# A Nanobody against the DUF1823 Domain-Containing Protein of Cyanophyceae

The target is a DUF1823 domain-containing protein from Cyanophyceae, and the binder is a nanobody; residues are numbered sequentially along each chain.

Target sequence: MAEITENSLPPLNKATLWGIIRQEISDEVVNALIAYYLGYRCNGDRQGWDLSSVEPSWAQEYPEPPNFIENRPPTVKLTRSIPAENKQLLKEQLGFTGYRIGEFTPRHTRRATAVNWLLSYMVIHGIPLT

Starting nanobody, the first template: QVQLVETGGGLVQTGGSLRLSCKASGRTSSIFFYGWFRQAPGKERDFVAKILTIFSIPTYADSVKGRFTISRDNASNMVYLLMNNLKPEDTAVYYCAAATPLAKDSNNPENYDYWGQGTQVTVSS

Co-folded model of the target and the binder:
């Protein structure tokens, strides 16, 4: 008997978000988290992506989920999509005040952006940070 | 508990093809990756391929890229490894493996929680 597949992603909680910041969670999982909450889904048995729940501007520019950690353009789009009132959630909700001098790399910056975007998603959708 | 059972191993000539199957059963809902690893006599287990379950995104070791294809059937909880253009150096016991949420490198066998019994693949010259 075939089993129904559930969401295999880690939960949106402090441990996960800090794991992203500290590079304890792989790029593959971070990219999957962002893509999932942007609305990207598999087409079941069909090839390609089900974009029906993806905002049109994302679906048009990225018909497949991009690499948010290695590629700058999708990270810039993520940053611009964060509402002004949510731009400080890293500090406000996690107490993250920034990477140390010598740790400012594109990869670190993009992971911080990913976490801020996920926090913004949680605030917008009423998901408590536990 | 997750159980993994491999089938499809055997003897094949150089240049031939073989498809390995892995049936996953039990509490599979928390599995992030399914992977194939192989171990030749006297060697450590080496990464061959993995698939990210939520989006079916494959990753391959350089030595098999372009020759092997990993795939997954969500409905049946089957994971497949199609091996084309086989070479004698592909001779090994092939293991299906599954990983729950990963903190580190998912190409590393130490980060896989569940393992099958292995199936022998022998490529003759």
């Amino acid at each position: 008997m075939a089993e129904i597949t559930e969401n295999s992603l880690p939960p949106l909680n402090k441990a996960t978000l800090w794991g992203i910041i500290r590079q304890e969670i792989s790029d593959e999982v971070v990219n999957a988290l962002i893509a999932y909450y942007l609305g990207y889904r598999c087409n079941g048995d069909r090839q390609g992506w089900d974009l029906s729940s993806v905002e049109p501007s994302w679906a048009q520019e990225y018909p497949e989920p991009p690499n948010f950690i290695e590629n700058r353009p999708p990270t810039v789009k993520l940053t611009r999509s964060i509402p002004a009132e949510n731009k400080q959630l890293l500090k406000e909700q996690l107490g993250f005040t920034g990477y140390r001098i010598g740790e400012f790399t594109p990869r670190h910056t993009r992971r911080a952006t990913a976490v801020n975007w996920l926090l913004s998603y949680m605030v917008i959708h009423g998901i408590p940070l536990t | 508990q997750v159980q993994l059972v491999e089938t499809g191993g055997g003897l094949v000539q150089t240049g031939g093809s073989l498809r390995l199957s892995c049936k996953a059963s039990g509490r599979t809902s928390s599995i992030f990756f399914y992977g194939w690893f192989r171990q030749a006599p006297g060697k450590e287990r080496d990464f061959v391929a993995k698939i990210l379950t939520i989006f079916s995104i494959p990753t391959y070791a350089d030595s098999v890229k372009g020759r092997f294809t990993i795939s997954r059937d969500n409905a049946s909880n089957m994971v497949y490894l199609l091996m084309n253009n086989l070479k004698p150096e592909d001779t090994a016991v092939y293991y299906c493996a599954a990983a729950t949420p990963l903190a580190k490198d998912s190409n590393n066998p130490e980060n896989y929680d569940y393992w099958g019994q292995g199936t022998q693949v022998t490529v003759s010259s």

Every structure described here is a computed model, and every verdict on binding is a prediction derived from such models, not a laboratory measurement.

## Phe33→Ile + Ile54→Leu

Against the target, the Phe33→Ile + Ile54→Leu variant is predicted to perform far worse than the template, which stays unchanged. Phe33, in the binder's CDR1 loop, lies against target Glu28, while Ile54, in CDR2, rests on target Leu9 and Tyr36. With both substitutions in place, the model finds no reliable placement for the binder. Isoleucine lacks the aromatic ring of phenylalanine, and leucine distributes its bulk differently from isoleucine; either change may matter, and this pair cannot separate them.

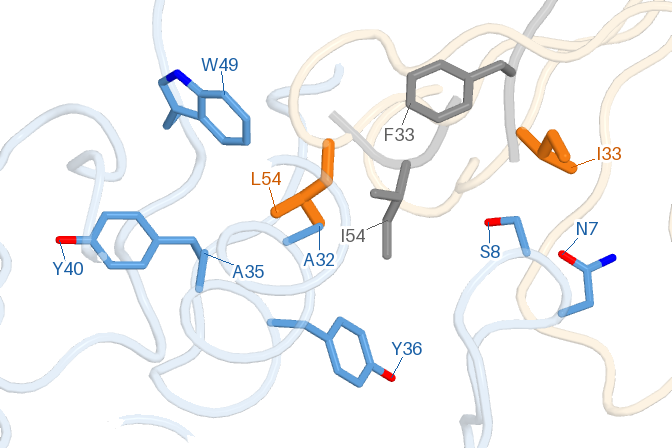
Close-up of Phe33→Ile + Ile54→Leu, with the old side chains in gray, the new ones in orange and target residues, including Tyr36 and Trp49, in blue. These views use one predicted model apiece and draw its polar contacts as dashes; only those that persist from model to model count as bonds in the text.

## Ile31→Val + Ala103→Val

As long as Ile31→Val + Ala103→Val is included, the binder is expected to outbind the template, and the pair is carried forward. In CDR1, the backbone of residue 31 hydrogen-bonds to target Ser8 before and after the change. In CDR3, Ala103 only grazes target Glu24, whereas Val103 forms a backbone-to-backbone hydrogen bond with target Ser26, and neighboring Leu102 now sits against target Ile25. The new CDR3 contacts plausibly account for the gain, though the two substitutions are not tested apart.

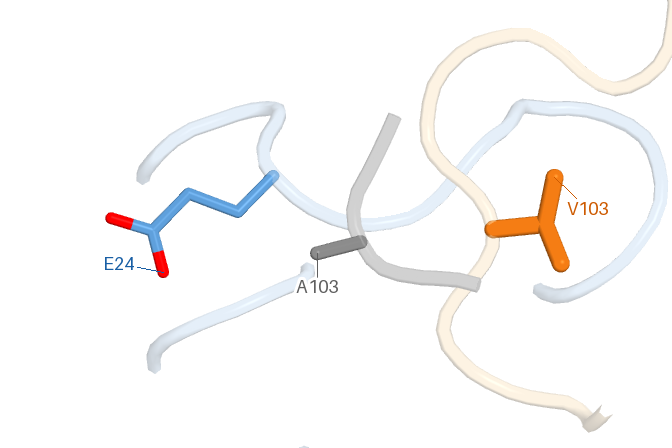
Close-up of Ala103→Val, with target Glu24.

## Phe32→Ser

The Phe32→Ser variant is predicted to show stronger binding than the template, so serine is kept. In the template, Phe32 of CDR1 covers target Ser8, Leu9, Val29 and Ala32. Ser32 retains only a light touch on Ser8. The contacts alone do not explain this predicted improvement, since the substitution gives up a broad nonpolar surface and gains no listed partner. It is a useful reminder that a large side chain with many neighbors is not necessarily an asset.

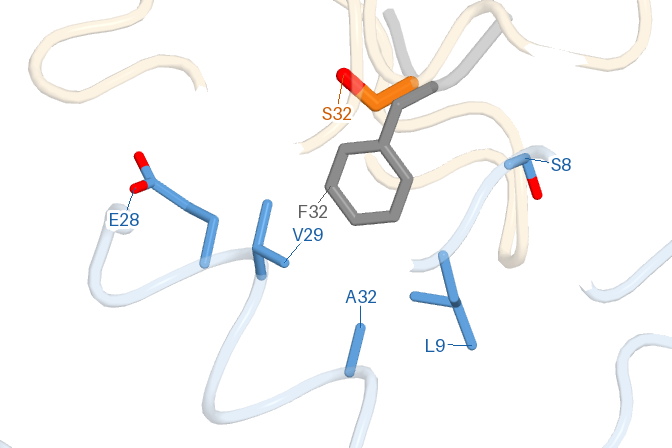
Close-up of Phe32→Ser, with target Ser8, Leu9, Glu28, Val29 and Ala32.

## Pro101→Asp

Against the target, the Pro101→Asp variant is predicted to perform far worse than the template, and proline is retained. Pro101, in CDR3, lies against target Ser8, Leu9 and Pro10. Once aspartate replaces it, no dependable binding pose emerges. A likely reason is polarity: a charged side chain is poorly suited to a place beside the nonpolar Leu9 and Pro10.

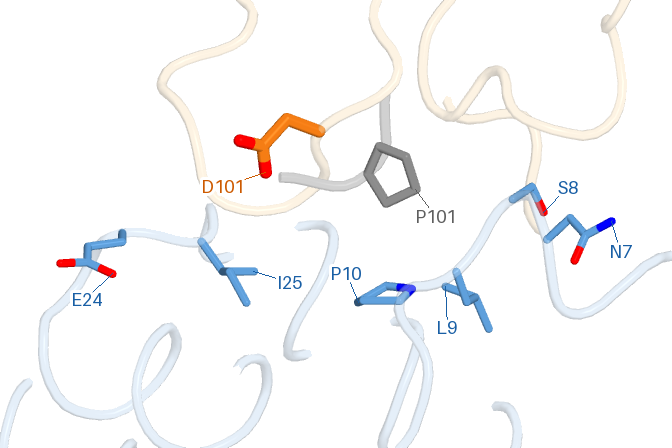
Close-up of Pro101→Asp, with the variant laid onto the earlier design's pose near target Ser8, Leu9 and Pro10.

## Ser29→Asn + Ile57→Asp

As long as Ser29→Asn + Ile57→Asp is included, the binder is expected to underperform the template by a wide margin; neither change is kept. Ser29, in CDR1, shares a backbone-to-backbone hydrogen bond with target Ser8. Asn29 loses it and merely brushes target Asn7 and Ser8. In CDR2, Ile57 lightly meets target Trp49, but Asp57 has no lasting partner. The model also moves the binder's Asp73 away from the like-charged target Asp45, which evidently does not compensate. The lost backbone bond may contribute to the decline, but the pair leaves the shares of the two substitutions open.

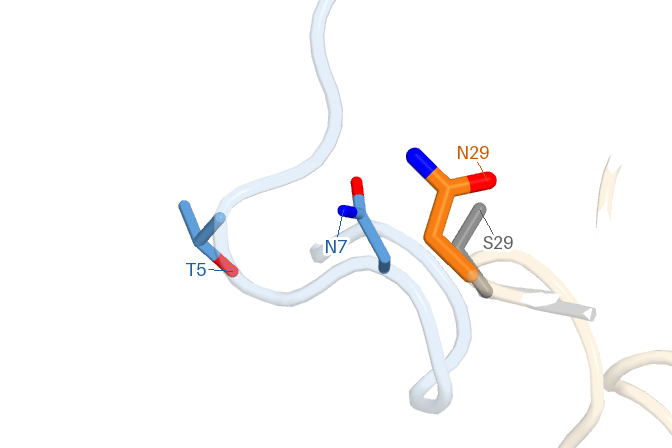
Close-up of Ser29→Asn, with target Thr5 and Asn7.

## Phe33→Trp

The Phe33→Trp variant is predicted to show far weaker binding than the template, which keeps its phenylalanine. In this template, Phe33 of CDR1 rests on target Glu28 and Val29. With tryptophan, the model no longer offers a trustworthy pose. Since tryptophan is also aromatic, the ring by itself seems not to be enough; its greater size may be what this site does not accommodate.

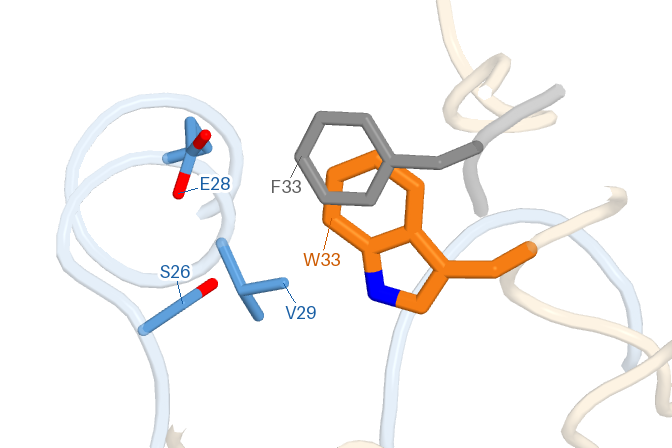
Close-up of Phe33→Trp, with target Ser26, Glu28 and Val29.

## Phe55→Val

Against the target, the Phe55→Val variant is predicted to perform far worse than the template, and the substitution is dropped. Phe55, in CDR2, is surrounded by target Ala32, Ala35, Tyr36, Tyr40 and Trp49. Valine leaves the model without a convincing arrangement. Valine is nonpolar but smaller and not aromatic, so it probably cannot replace the contacts phenylalanine makes with this largely aromatic and aliphatic group.

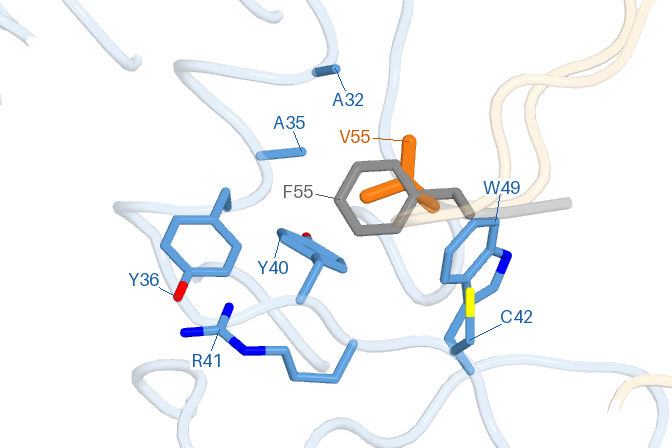
Close-up of Phe55→Val, with target Ala32, Ala35, Tyr36, Tyr40 and Trp49.

## Ser30→Phe + Leu102→Ile

As long as Ser30→Phe + Leu102→Ile is included, the binder is expected to fall far short of the template, which remains in use. Ser30 of CDR1 skims target Asn7 and Ser8; Phe30 holds no lasting contact. In CDR3, residue 102 stays against target Ile25 as either leucine or isoleucine. Elsewhere, Leu52 reaches target Glu28, and Ile54 trades target Tyr36 for Ala32. The backbone bond between Ser29 and target Ser8 disappears, as does the closeness of like-charged Asp73 and target Asp45. A bulky nonpolar side chain may suit the polar surroundings of position 30 poorly, although the paired change prevents a firm assignment.

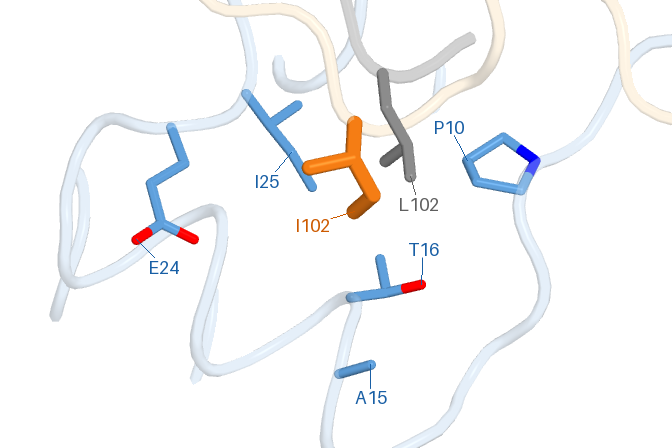
Close-up of Leu102→Ile, with target Pro10, Ala15, Thr16, Glu24 and Ile25.

## Phe55→Trp + Val103→Thr

The Phe55→Trp + Val103→Thr variant is predicted to show far weaker binding than the template, so both original residues stay. Phe55 occupies the CDR2 site beside target Ala32, Ala35, Tyr36, Tyr40 and Trp49, and Val103 of CDR3 has its backbone bond with target Ser26. The model secures neither set of contacts in the variant. Tryptophan's extra bulk and threonine's polarity are both possible causes, and the test cannot distinguish them.

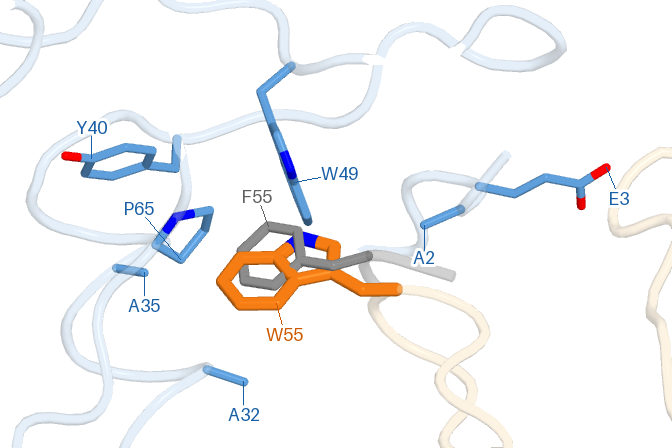
Close-up of Phe55→Trp, with target Ala32, Ala35, Tyr40 and Trp49.

## Phe55→Ser

Against the target, the Phe55→Ser variant is predicted to perform far worse than the template, and Phe55 is retained. The same CDR2 position, with its five target neighbors, now receives a small polar side chain, and the modelled complex again lacks a credible pose. Serine has neither the size nor the nonpolar surface of phenylalanine, which probably makes it a poor partner for Tyr36, Tyr40 and Trp49 of the target.

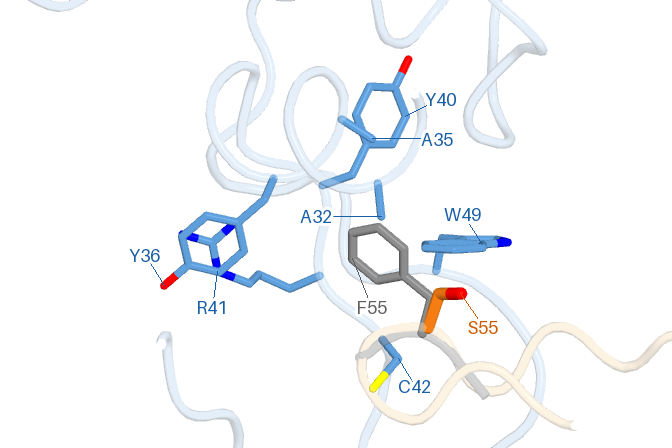
Close-up of Phe55→Ser, with the variant laid onto the earlier design's pose near target Ala32, Ala35, Tyr36, Tyr40 and Trp49.

## Ser30→Ile

As long as Ser30→Ile is included, the binder is expected to trail the template by a wide margin, and serine remains. Ser30's light contact with target Asn7 and Ser8 vanishes, and the whole binder shifts. Leu52 gains target Glu28 and Ile54 gains target Ala32, but the Ser29 backbone bond to target Ser8 is lost, along with Pro101's contact with that same residue. Asp73 also moves away from like-charged target Asp45. Here the substitution stands alone, supporting the inference that a large nonpolar side chain is unwelcome at position 30.

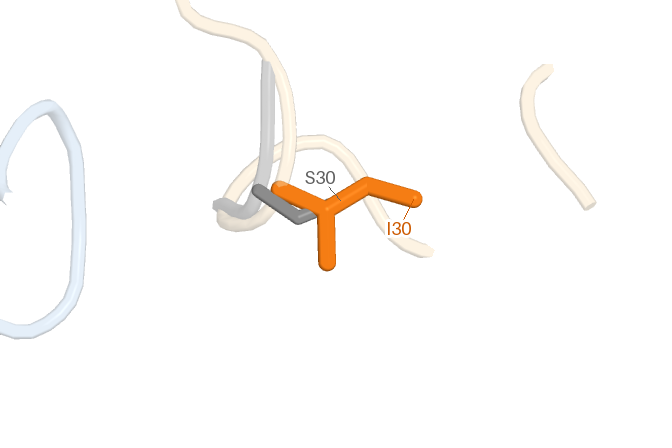
Close-up of Ser30→Ile, with the old binder laid onto the new pose and no target residue close enough to be drawn.

## Ser29→Asp

The Ser29→Asp variant is predicted to show stronger binding than the template, and aspartate is carried forward. In CDR1, Asp29 preserves the backbone-to-backbone hydrogen bond with target Ser8 and adds a hydrogen bond to target Asn7. A charged, hydrogen-bonding side chain plausibly suits this polar neighbor. The earlier Asn29, also polar but tested in a pair, lost the backbone bond, so polarity at this position may be useful only when that bond survives.

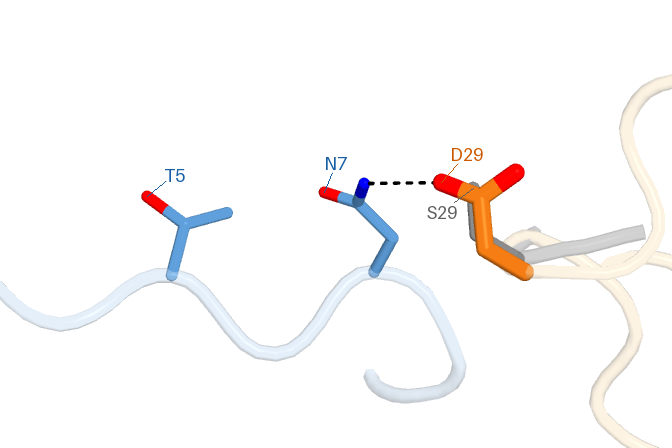
Close-up of Ser29→Asp, with target Thr5 and Asn7.

## Ser56→Val + Asp113→Ala

Against the target, the Ser56→Val + Asp113→Ala variant is predicted to perform better than the template, and both substitutions are kept. Ser56, in CDR2, has no lasting target contact, while Val56 settles against target Cys42. Residue 113, in CDR3, has no steady partner as either aspartate or alanine. The new nonpolar contact at Val56 may help, but the contribution of Ala113 remains unresolved.

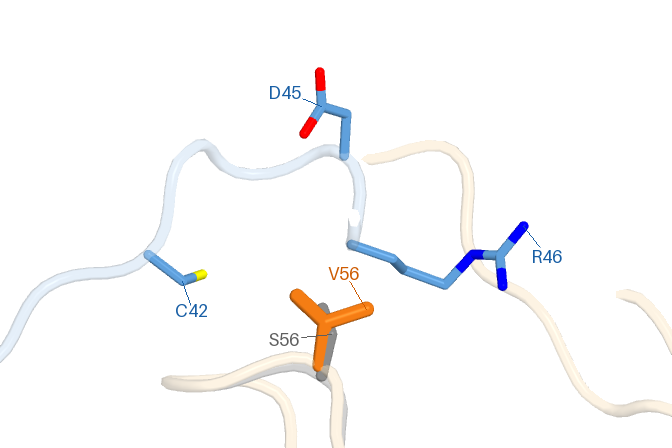
Close-up of Ser56→Val, with target Cys42, Asp45 and Arg46.

## Ser30→Gly + Ser32→Asn

As long as Ser30→Gly + Ser32→Asn is included, the binder is expected to do far worse than the template, which is left as it was. Both positions lie in CDR1. Gly30 still skims target Asn7 and Ser8, as Ser30 does, and Asn32 touches Ser8 and Val29 lightly where Ser32 reaches only Ser8. Phe33 gains contact with target Val29, while Ile54 loses target Glu6. These modest rearrangements do not explain so large a predicted decline.

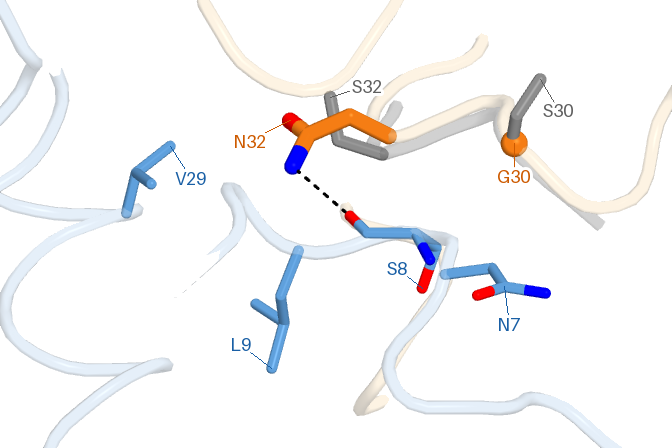
Close-up of Ser30→Gly + Ser32→Asn, with target Asn7, Ser8, Leu9 and Val29.

## Thr53→Tyr + Ile54→Ser

The Thr53→Tyr + Ile54→Ser variant is predicted to show far weaker binding than the template, so neither substitution is adopted. In CDR2, Thr53 only brushes target Ser8, whereas Tyr53 lies firmly against it. Ile54 covers target Glu6, Leu9 and Tyr36; Ser54 keeps only Leu9. Ser32 gains a hydrogen bond to the backbone of target Ser8, Phe33 meets Val29 and Phe55 meets Arg41. Against these gains, Asp29 loses its bonds to target Asn7 and Ser8, and Pro101 leaves Ser8. Serine's small, polar side chain may be a poor substitute for isoleucine, but Tyr53 could also contribute.

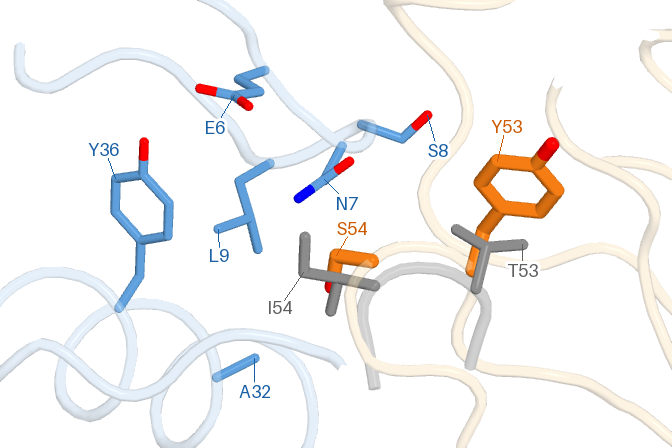
Close-up of Thr53→Tyr + Ile54→Ser, with target Glu6, Ser8, Leu9 and Tyr36.

## Pro101→Thr

Against the target, the Pro101→Thr variant is predicted to perform far worse than the template, and proline stays. In the template, Pro101 still lies against target Ser8, Leu9 and Pro10; with threonine, the model yields no pose worth trusting. Threonine is uncharged, so charge cannot be the whole explanation for the failures here. Added polarity, common to threonine and aspartate, is a more consistent inference.

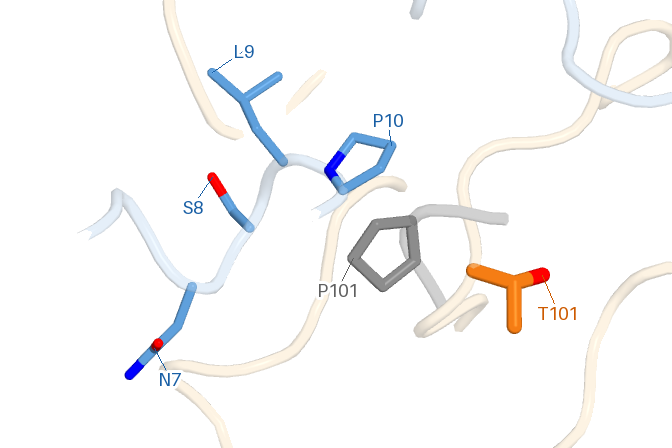
Close-up of Pro101→Thr, with the variant laid onto the earlier design's pose near target Asn7, Ser8, Leu9 and Pro10.

## The Resulting Nanobody

The best design is the starting nanobody carrying Ser29→Asp, Ile31→Val, Phe32→Ser, Ser56→Val, Ala103→Val and Asp113→Ala. It is predicted to bind far better than the starting nanobody, with a confidently modelled interface.

Best nanobody sequence: QVQLVETGGGLVQTGGSLRLSCKASGRTDSVSFYGWFRQAPGKERDFVAKILTIFVIPTYADSVKGRFTISRDNASNMVYLLMNNLKPEDTAVYYCAAATPLVKDSNNPENYAYWGQGTQVTVSS

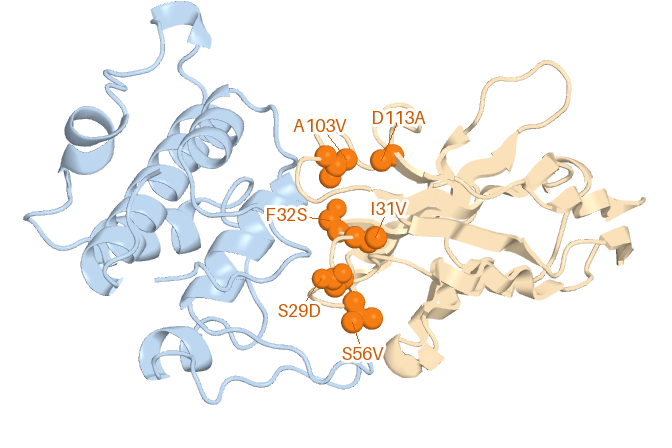
The whole complex, with the target in pale blue, the binder in pale orange and the side chains that differ from the start as orange spheres.

## What This Target Wants from a Binder

The predictions favor a nonpolar core with polar contacts around it. Phe55 is the clearest anchor: it meets target Ala32, Ala35, Tyr36, Tyr40 and Trp49, and neither valine nor serine replaces it. Tryptophan also fails there, though only alongside another change. Phe33, beside target Glu28, likewise appears to need phenylalanine: tryptophan fails alone, isoleucine in a pair. Pro101 should remain proline against target Ser8, Leu9 and Pro10, as both polar replacements fare far worse.

Ile54 covers target Glu6, Leu9 and Tyr36, and keeping it is the cautious choice, since its leucine and serine replacements were tested only in pairs. Val56 beside Cys42, and Val103 with its backbone bond to Ser26, belong to improved pairs, so their individual value is plausible but unproven.

At the polar edge, Asp29 is favored, with its hydrogen bonds to target Asn7 and Ser8. Lys50 forms a salt bridge with target Glu28; it was never varied, but opposite charges make it sensible to preserve. Small serine is favored over phenylalanine at position 32, and serine at position 30 is best left alone: isoleucine there is predicted to be strongly harmful, and pairs containing phenylalanine or glycine also fail. Above all, the predictions advise against trimming Phe55, adding polarity at Pro101, or placing nonpolar bulk at position 30.